Reading a nanobody interface on an Rpn family nuclease, one design at a time

The target is an Rpn family recombination-promoting nuclease/putative transposase from Phaeodactylibacter sp., and the binder is a nanobody, numbered sequentially along the chain shown.

Target sequence: MNINANKPHDEFFKAALGRKALAIAYLRAFLPKEIVHKLKLAELKLSNSSFITAKLKKVFSDIVYTCPYGDAEKEILLTFLLEHKSNPEKYPHLQLLRYQLEIWESHIQQNEPIKPVMPIVFYHGKKKWNQKPFEEYFALPDEGLRKYIPGFEYHLTDLSTL

Starting nanobody, the first template: QVKLEESGGGLVQAGRSLRLSCAASEHFSDLLDMGWFRQAPGKERESVAVIILLFGFTSYADSVKGRFTISRDNAKKTLYLQMNSLKPEDTAVYYCAAKRIRNQNEASWGQGTQVTVSS

Modelled complex:
Amino acid sequence: MNINANKPHDEFFKAALGRKALAIAYLRAFLPKEIVHKLKLAELKLSNSSFITAKLKKVFSDIVYTCPYGDAEKEILLTFLLEHKSNPEKYPHLQLLRYQLEIWESHIQQNEPIKPVMPIVFYHGKKKWNQKPFEEYFALPDEGLRKYIPGFEYHLTDLSTL
Amino acid sequence: QVKLEESGGGLVQAGRSLRLSCAASEHFSDLLDMGWFRQAPGKERESVAVIILLFGFTSYADSVKGRFTISRDNAKKTLYLQMNSLKPEDTAVYYCAAKRIRNQNEASWGQGTQVTVSS
Repeated sequence: MNINANKPHDEFFKAALGRKALAIAYLRAFLPKEIVHKLKLAELKLSNSSFITAKLKKVFSDIVYTCPYGDAEKEILLTFLLEHKSNPEKYPHLQLLRYQLEIWESHIQQNEPIKPVMPIVFYHGKKKWNQKPFEEYFALPDEGLRKYIPGFEYHLTDLSTL
Repeated sequence: QVKLEESGGGLVQAGRSLRLSCAASEHFSDLLDMGWFRQAPGKERESVAVIILLFGFTSYADSVKGRFTISRDNAKKTLYLQMNSLKPEDTAVYYCAAKRIRNQNEASWGQGTQVTVSS
């Protein structure tokens, strides 16, 4: 069996983030205050489901929570994605979009509404993970084409060496 | 910017102990990680010990494992480095560093405290 070099750290963080109290503390500290204010964190619920496909297992493991959001208290998904590699993912938006599509297809198959997904990436490799907007990955020949690039953001916790 | 102030350095005999302190200007709930780094004359700065504050996850340089212990006091906003069984090669300026959860691209650094270990 192939063992990822960061596997012991991945298992520590997966176990830690699977504890509701620690996940709540993280969400309060990490997310923008306007989003945290709307999250009903007392009702945060750990899901036993994983949406990591065979192809994504080399990149991430996931921990999935549901939480009511806003005055309507509609459920959203908060997904912790633990990145396995010692170097930053080269095209993180593509991997995260694949992940979100799996979740949304699962909702459709279960006759459920398509719920918003907030991906939170945990990276603990050696090199600093420099986030950039998805649109910066494109060499756009014309500004008129920007509307065909999906708007997409993810949250990053970069645990690489200071 | 997080203000960091190291203290507790000095001259100490090999085999003895020192404890360094690093006072932070912010609550640890706003910080992602903190660590101790050191730089000896003519050498590059190296990581000594790091703690990921929310998770309590610690890691150490191989050269200090079993001798040094990183810890913190959240109420005092203070990070510690307990340095036992000190060796002359531990002689360096020791720096405290921290990253904020909401600004992970940029670390804050203290001014450093000198540790000198005599044989």

Nothing here was tested at the bench: the structures and the effects on binding are all a model's predictions.

The first design carries three substitutions: Leu32 to Ser in CDR1, and Lys99 to Ser and Glu106 to His in CDR3. In the template, Leu32 rests against the target's Thr157 and Leu159. Lys99 uses its side chain to hydrogen-bond the backbone of the target's Asp158 and also lies along Leu162, while Glu106 only grazes Lys128. Following these three substitutions, the binder–target complex is predicted to show severely impaired binding, and the template stays as it was. The model gives no dependable pose, so there are no new contacts to read. A likely factor is that serine is too short and polar to replace either the greasy contact of Leu32 or the long reach of Lys99, though the three changes can't be separated.

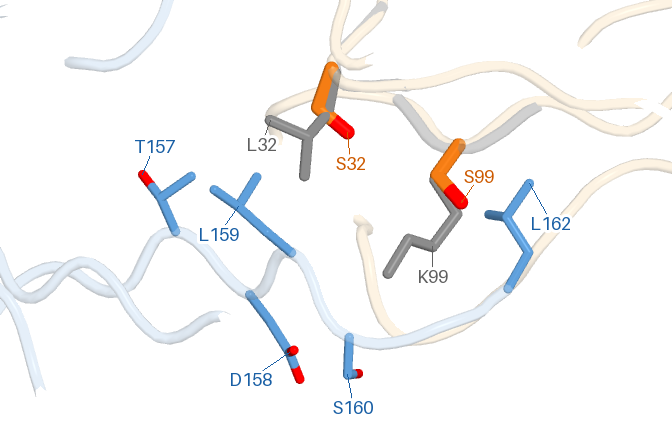
Leu32 to Ser and Lys99 to Ser laid onto the earlier design's pose, with old side chains in gray, new ones in orange and the target's Thr157, Asp158, Leu159, Ser160 and Leu162 in blue. Only one of the repeated predictions is pictured each time, with dashes for its possible hydrogen bonds; the description keeps to bonds found in a majority of the models.

The next design combines Ser29 to Asp in CDR1, Phe55 to Ile and Phe57 to Leu in CDR2, and Arg102 to Glu in CDR3. Ser29 sits at the edge, near the target's Ala29. Phe55 is buried among Phe13, Ala16, Leu17, Leu22 and Phe122 of the target, and Phe57 covers His9, Phe12 and Phe13. Arg102 hydrogen-bonds through its side chain to the backbone of Ala29, Phe30 and Leu31. This set vs. the template: predicted to be far weaker, so it is dropped. Again the pose is unreliable. The reversed charge at 102 is a plausible contributor, since glutamate cannot donate the hydrogen bonds that arginine offers to backbone carbonyls, but two aromatic rings are lost at the same time.

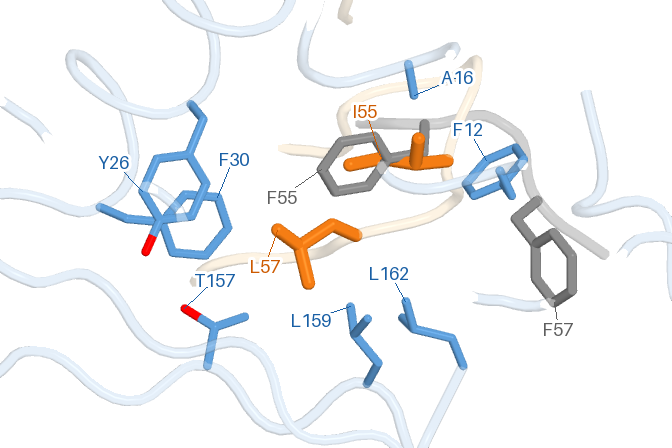
Phe55 to Ile and Phe57 to Leu, with the target's Phe12, Ala16, Tyr26, Phe30, Thr157, Leu159 and Leu162.

Another design starts from the same template and makes three substitutions: Asp33 to Lys in CDR1, Phe57 to Tyr in CDR2, and Ala97 to Pro at the start of CDR3. Asp33 touches the target's Leu162, Phe57 covers His9, Phe12 and Phe13, and Ala97 only brushes Leu162. The effect of these substitutions on binding is predicted to be positive, a clear gain, and all three are carried forward into a new template. In the model, Lys33 keeps Leu162 and adds a side-chain hydrogen bond to the backbone of Leu159. Tyr57 keeps its predecessor's contacts and gains a hydrogen bond to His9, while Pro97 sits more firmly against Leu162. The likely reason is that each new side chain adds a contact without giving one up, though the share of each is unknown.

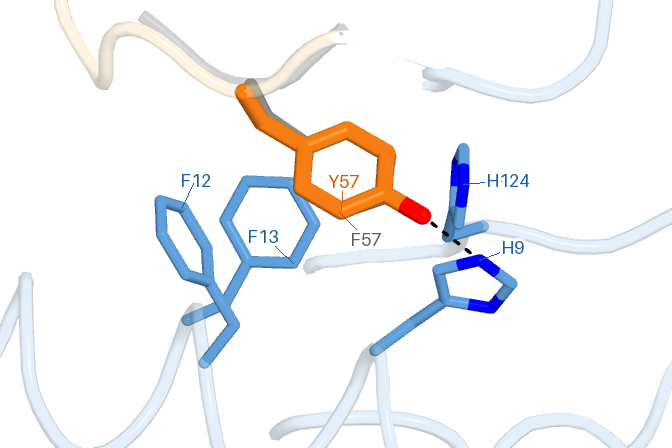
Phe57 to Tyr, with the target's His9, Phe12, Phe13 and His124.

On this new template, the following design changes Leu54 to Lys and Phe55 to Tyr in CDR2, and Pro97 to Gly in CDR3. Leu54 nestles against the target's Leu22, Ala25 and Tyr26. Its neighbor Phe55 reaches Phe13, Ala16, Leu17, Leu22, Tyr26 and Phe122, and Pro97 leans on Leu162. Following this trio, the binder–target complex is predicted to show much poorer binding, and the template is kept. No trustworthy pose emerges. The inference that fits best is that a charged lysine is costly beside nonpolar side chains; whether the extra hydroxyl of tyrosine also hurts cannot be told from this set.

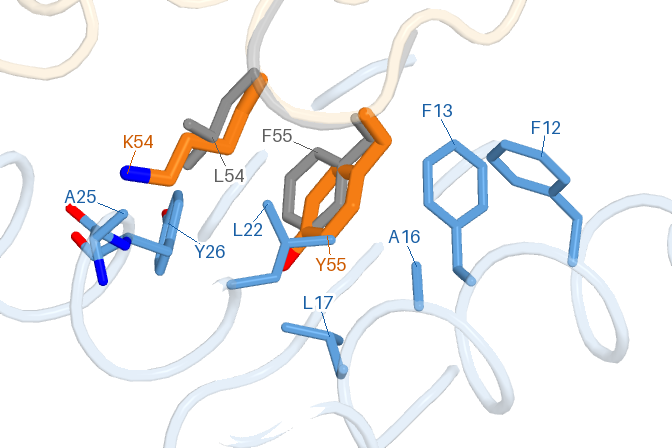
Phe55 to Tyr and Leu54 to Lys laid onto the earlier design's pose, with the target's Phe12, Phe13, Ala16, Leu17, Leu22, Ala25 and Tyr26.

Leu54 to Lys returns in a design that also has Phe55 to His, Tyr57 to Ser, and Ile101 to Tyr in CDR3. Leu54 and Phe55 hold the greasy contacts just described, Tyr57 covers the target's His9, Phe12 and Phe13 with a hydrogen bond to His9, and Ile101 lies on Ala29 and Phe30. These four substitutions vs. the template: far weaker, by the model's estimate, and none is kept. The complex has no reliable placement. CDR2 loses nonpolar surface at three positions in a row, which probably matters, while the part played by Tyr101 is unclear.

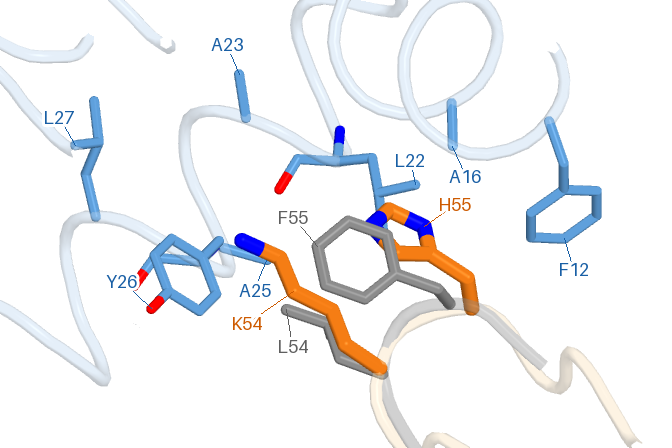
Phe55 to His and Leu54 to Lys laid onto the earlier design's pose, with the target's Phe12, Ala16, Leu22, Ala23, Ala25, Tyr26 and Leu27.

A further design alters Ser29 to Asn in CDR1, with Val50 to Ser, Ile52 to Lys and Leu54 to Ile in CDR2. Ser29 and Val50 make only marginal contact, with the target's Ala29 and Leu162 respectively. Ile52 sits on Phe13 and Leu159, and Leu54 on Leu22, Ala25 and Tyr26. The effect of this combination on binding is predicted to be strongly negative, so the template stands. The modelled pose cannot be relied on. Placing the charge of Lys52 against Phe13 and Leu159 is a reasonable suspect; Leu54 to Ile is a much milder change, and its own effect stays hidden.

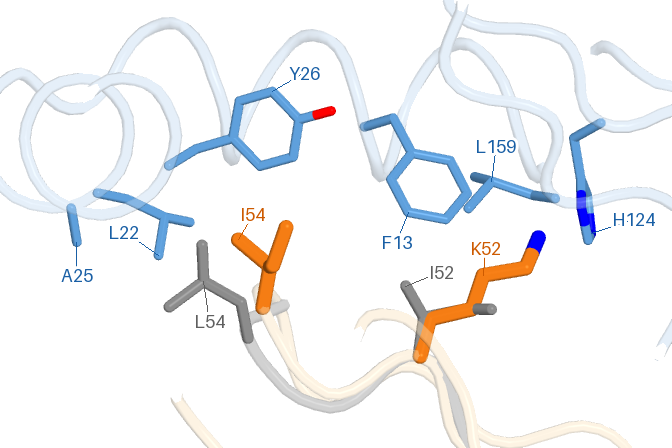
Leu54 to Ile and Ile52 to Lys laid onto the earlier design's pose, with the target's Phe13, Leu22, Ala25, Tyr26, His124 and Leu159.

Now come Lys33 to Val in CDR1, Tyr57 to Pro in CDR2 and Pro97 to Ser in CDR3. Lys33 bonds to the backbone of the target's Leu159 and touches Leu162. Tyr57 pairs with His9 and covers Phe12 and Phe13, and Pro97 rests on Leu162. Following these changes, the binder–target complex is predicted to show heavily impaired binding, and the template is unchanged. With no dependable pose, the cause must be inferred: valine cannot make the hydrogen bond of Lys33, and proline has no aromatic ring to offer at 57.

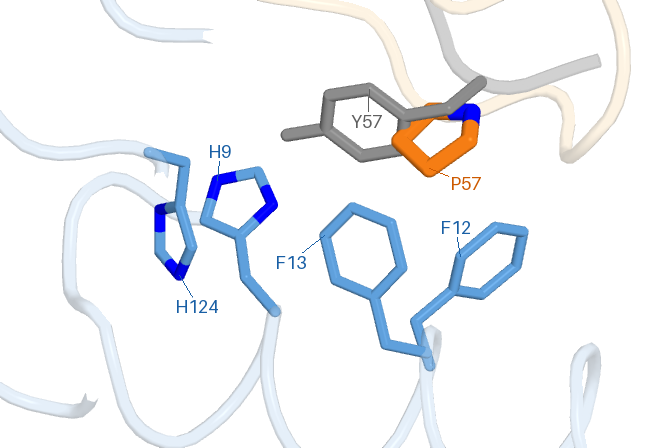
Tyr57 to Pro, with the target's His9, Phe12, Phe13 and His124.

The next design pairs Leu32 to Ala in CDR1 with Asn105 to Arg and Ala107 to Val in CDR3. Leu32 touches the target's Thr157 and Leu159, Asn105 makes a hydrogen bond from its backbone to Lys128, and Ala107 meets Leu162. This trio vs. the template: predicted to be far stronger, and all three substitutions move into the new template. Ala32 now contacts Phe30, Val107 keeps Leu162, and Leu54 and Phe55 pick up Phe30 and Phe12. Some contacts go, including that of Leu54 with Leu22. A small, nonpolar residue at 32 may let the surfaces settle differently. The contacts do not explain everything, because Arg105 ends up near Lys128, a like charge that would not be expected to help.

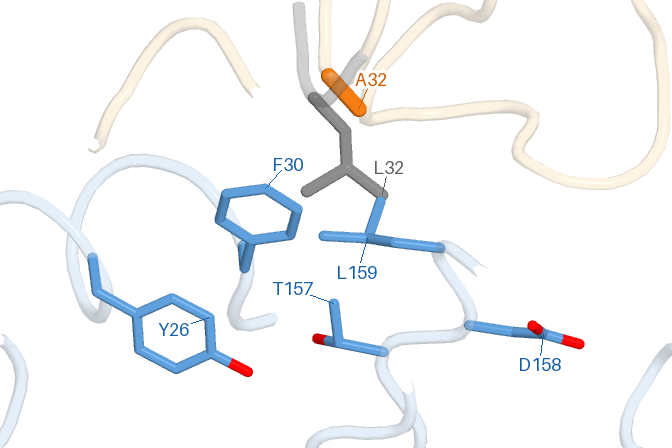
Leu32 to Ala, with the target's Tyr26, Phe30, Thr157, Asp158 and Leu159.

From that template, one design takes Phe55 to Asn and Ser59 to Gly in CDR2, with Ala98 to Leu and Arg102 to Pro in CDR3. Phe55 is surrounded by the target's Phe12, Phe13, Ala16, Leu17, Tyr26 and Phe122. Ser59 has no steady contact, Ala98 barely meets Leu162, and Arg102 hydrogen-bonds to the backbone of Ala29 and Leu31. The effect of these four substitutions on binding is predicted to be strongly negative, and they are set aside. The model finds no firm pose. Asparagine is small and polar where a large ring was buried, and proline cannot replace the hydrogen bonds of arginine; either loss could weigh heavily.

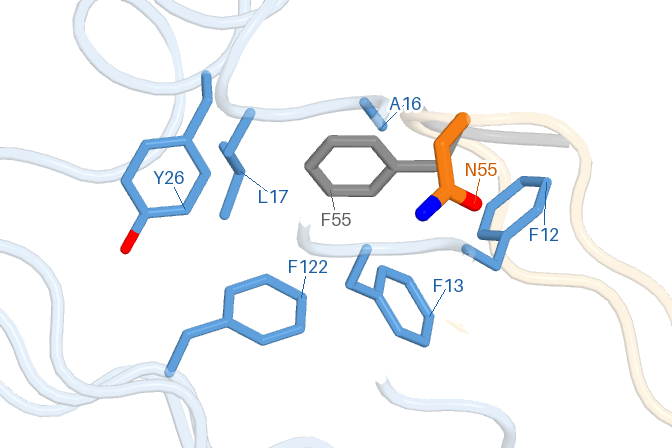
Phe55 to Asn laid onto the earlier design's pose, with the target's Phe12, Phe13, Ala16, Leu17, Tyr26 and Phe122.

Another design substitutes Gly56 to Asp in CDR2, and Lys99 to Ile, Ile101 to Ser and Gln104 to Leu in CDR3. Gly56 has no steady contact. Lys99 hydrogen-bonds to the target's Thr161, Ile101 lies on Ala29 and Phe30, and the side chain of Gln104 bonds to the backbone of Asp158. Following this set, the binder–target complex is predicted to show improved binding, a clear step up, and all four substitutions are carried forward. Ile99 now covers Leu159 and Leu162, and Leu104 reaches Phe30, Thr157 and Leu159 while its backbone bonds to Thr161. Ser101 keeps both of its contacts, and Asp56 still has none. The gain probably owes something to swapping polar side chains for nonpolar ones beside a greasy patch, though the four were only tried together.

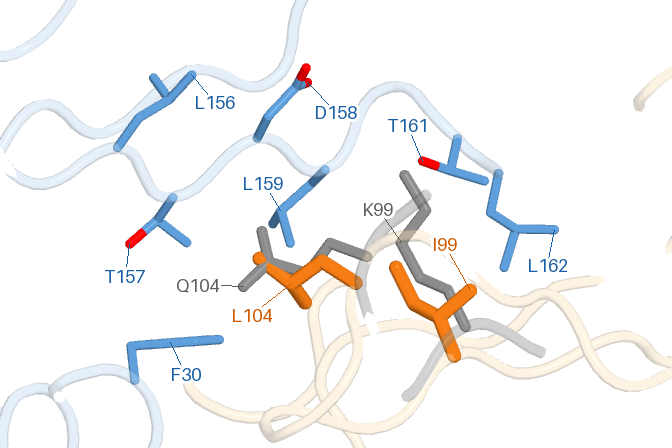
Gln104 to Leu and Lys99 to Ile, with the target's Phe30, Leu156, Thr157, Asp158, Leu159, Thr161 and Leu162.

With those changes in the template, a design tries Leu54 to Asp and Ser59 to Val in CDR2, plus Ser101 to Gly in CDR3. Leu54 touches the target's Leu22, Ala25 and Tyr26, Ser59 nothing steadily, and Ser101 Ala29 and Phe30. These substitutions vs. the template: far weaker in the prediction, and the template remains. The pose is too uncertain to interpret. Aspartate puts a negative charge among nonpolar neighbors, which is the simplest explanation, while glycine also strips away the side chain at 101.

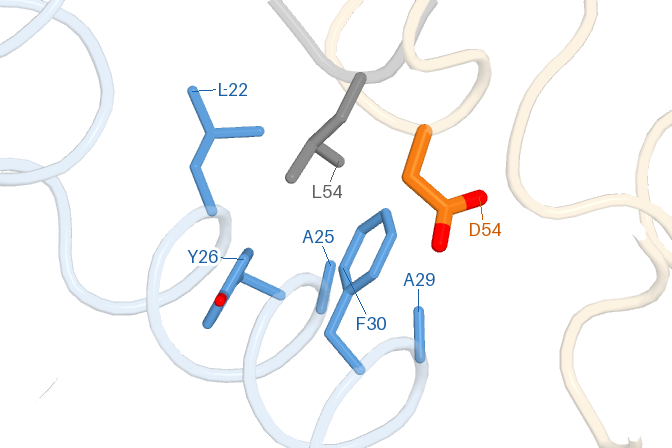
Leu54 to Asp, with the target's Leu22, Ala25, Tyr26, Ala29 and Phe30.

Three neighboring CDR2 positions change in the following design: Leu54 to Tyr, Phe55 to Val and Tyr57 to Lys. Leu54 and Phe55 hold the nonpolar contacts already described, and Tyr57 lies on the target's Phe12 and Phe13. The effect of this trio on binding is predicted to be strongly negative, so it is not kept. Here the contacts can be read. Tyr54 gains Ala29 and Phe30 but loses Leu22. Val55 keeps Phe13 and Ala16 and adds Phe12, yet gives up Leu17, Leu22, Tyr26 and Phe122. Lys57 touches His9 and Phe12 but not Phe13. Valine is probably too small to fill the space of phenylalanine, and the new contacts elsewhere do not make up for it in the prediction.

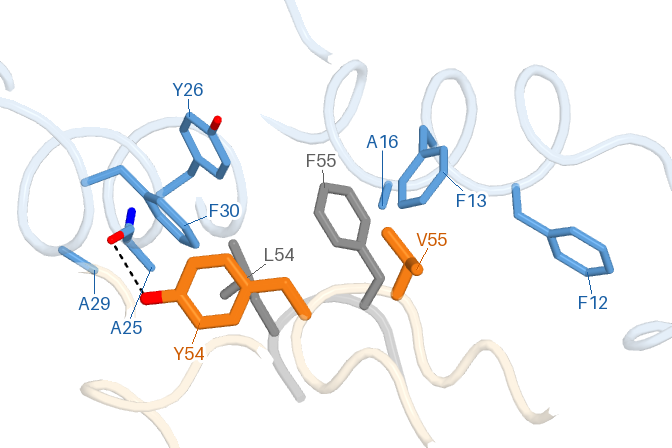
Phe55 to Val and Leu54 to Tyr, with the target's Phe12, Phe13, Ala16, Ala25, Tyr26, Ala29 and Phe30.

The next design has Gly35 to Ser in CDR1, Leu54 to Glu and Tyr57 to Arg in CDR2, and Ala98 to Val in CDR3. Gly35 and Ala98 make slight contact with the target's Leu162, Leu54 sits on Leu22, Ala25 and Tyr26, and Tyr57 on Phe12 and Phe13. Following these four substitutions, the binder–target complex is predicted to show badly impaired binding, and the template holds. No secure pose results. Two charged side chains replace nonpolar or aromatic ones against a mostly greasy surface, a likely penalty, though the effects of Ser35 and Val98 can't be excluded.

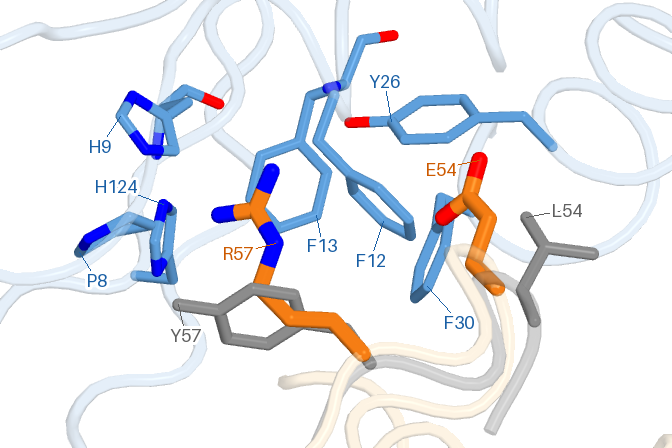
Tyr57 to Arg and Leu54 to Glu laid onto the earlier design's pose, with the target's Pro8, His9, Phe12, Phe13, Tyr26, Phe30 and His124.

A design with Ile52 to Leu and Tyr57 to Asn in CDR2, and Ala98 to Tyr and Arg102 to Ser in CDR3, follows. Ile52 touches the target's Phe13, His124 and Leu159, and Tyr57 covers Phe12 and Phe13. Ala98 grazes Leu162, while Arg102 hydrogen-bonds to the backbone of Arg28, Ala29 and Leu31 and lies along Lys33 of the target. This combination vs. the template: predicted to be far weaker, and it is discarded. The pose is not dependable. Serine is too short to reproduce the reach of arginine, which may explain part of the loss, but asparagine also removes the ring at 57.

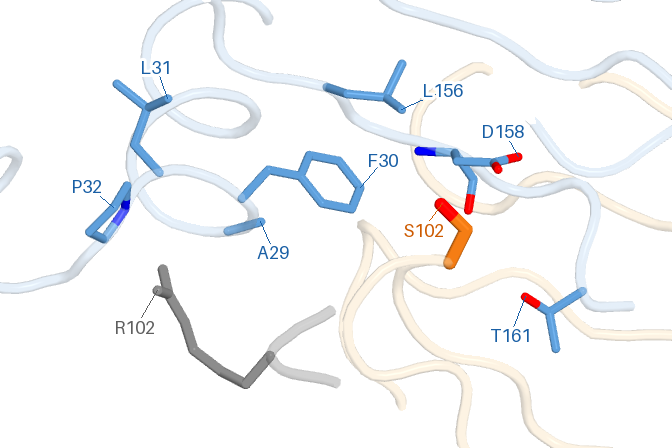
Arg102 to Ser laid onto the earlier design's pose, with the target's Ala29, Phe30, Leu31, Pro32, Leu156, Asp158 and Thr161.

One more design makes Leu54 to Ala in CDR2, with Pro97 to Ala, Ala98 to Leu and Val107 to Ile in CDR3. Leu54 sits on the target's Leu22, Ala25 and Tyr26, Pro97 rests on Leu162, Ala98 only brushes Leu162, and Val107 touches Thr161. The effect of these substitutions on binding is predicted to be strongly negative, and the template is retained. Ala54 and Ala97 now only skim their old partners, Leu98 gains nothing firm, and Ile107 keeps Thr161. Elsewhere, Ile52 loses His124 and Leu104 loses Leu159. The shrinkage at 54 and 97 is the likeliest cause.

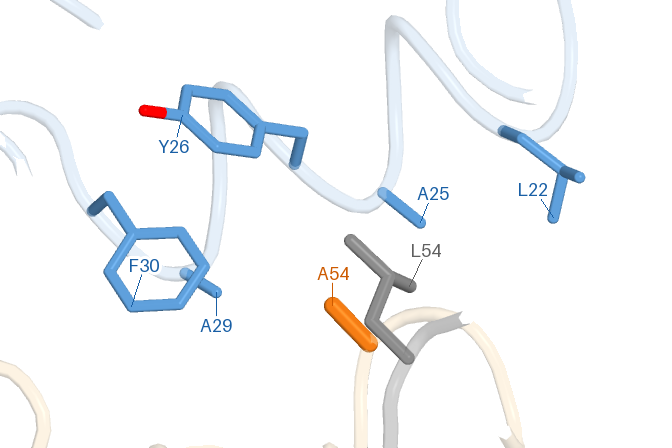
Leu54 to Ala, with the target's Leu22, Ala25, Tyr26, Ala29 and Phe30.

The overall best is therefore the design that brought in Asp56, Ile99, Ser101 and Leu104, on top of Lys33, Tyr57, Pro97, Ala32, Arg105 and Val107. It is predicted to bind far more strongly than the starting nanobody.

Final design: QVKLEESGGGLVQAGRSLRLSCAASEHFSDLAKMGWFRQAPGKERESVAVIILLFDYTSYADSVKGRFTISRDNAKKTLYLQMNSLKPEDTAVYYCPAIRSRNLREVSWGQGTQVTVSS

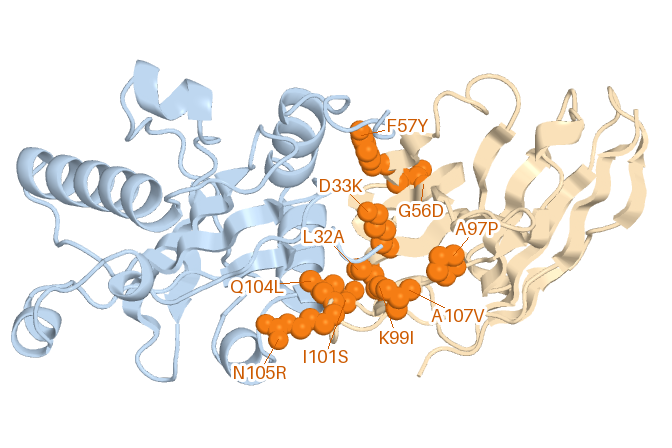
The whole final complex, with the target in pale blue, the binder in pale orange and the side chains that differ from the start as orange spheres.

What does this target want from a binder? The predictions favor a nonpolar core in CDR2. Phe55 fills a pocket lined by the target's Phe13, Ala16, Leu17, Leu22, Tyr26 and Phe122, and every design that replaced it, even with tyrosine, was predicted to be much worse. Leu54 beside it shows the same pattern, whether the replacement was charged, small, aromatic or merely isoleucine. Position 57 favors an aromatic ring against Phe12 and Phe13, and Ile52 is best left alone.

In CDR3, Arg102 appears valuable for its side-chain hydrogen bonds to the target's backbone around Ala29 and Leu31; glutamate, proline and serine all came in losing sets. Nonpolar Ile99 and Leu104 suit the patch around Leu159, and Pro97 suits Leu162. Position 101 accepts isoleucine or serine. In CDR1, the predictions favor Lys33, which combines hydrogen bonds with a contact to Leu162, and a small nonpolar Ala32.

The things to avoid are charge at 52 or 54, lost bulk at 54 or 55, and a missing ring at 57. All of this keeps one doubt: substitutions were always tried in groups, so these are patterns across designs, not isolated effects.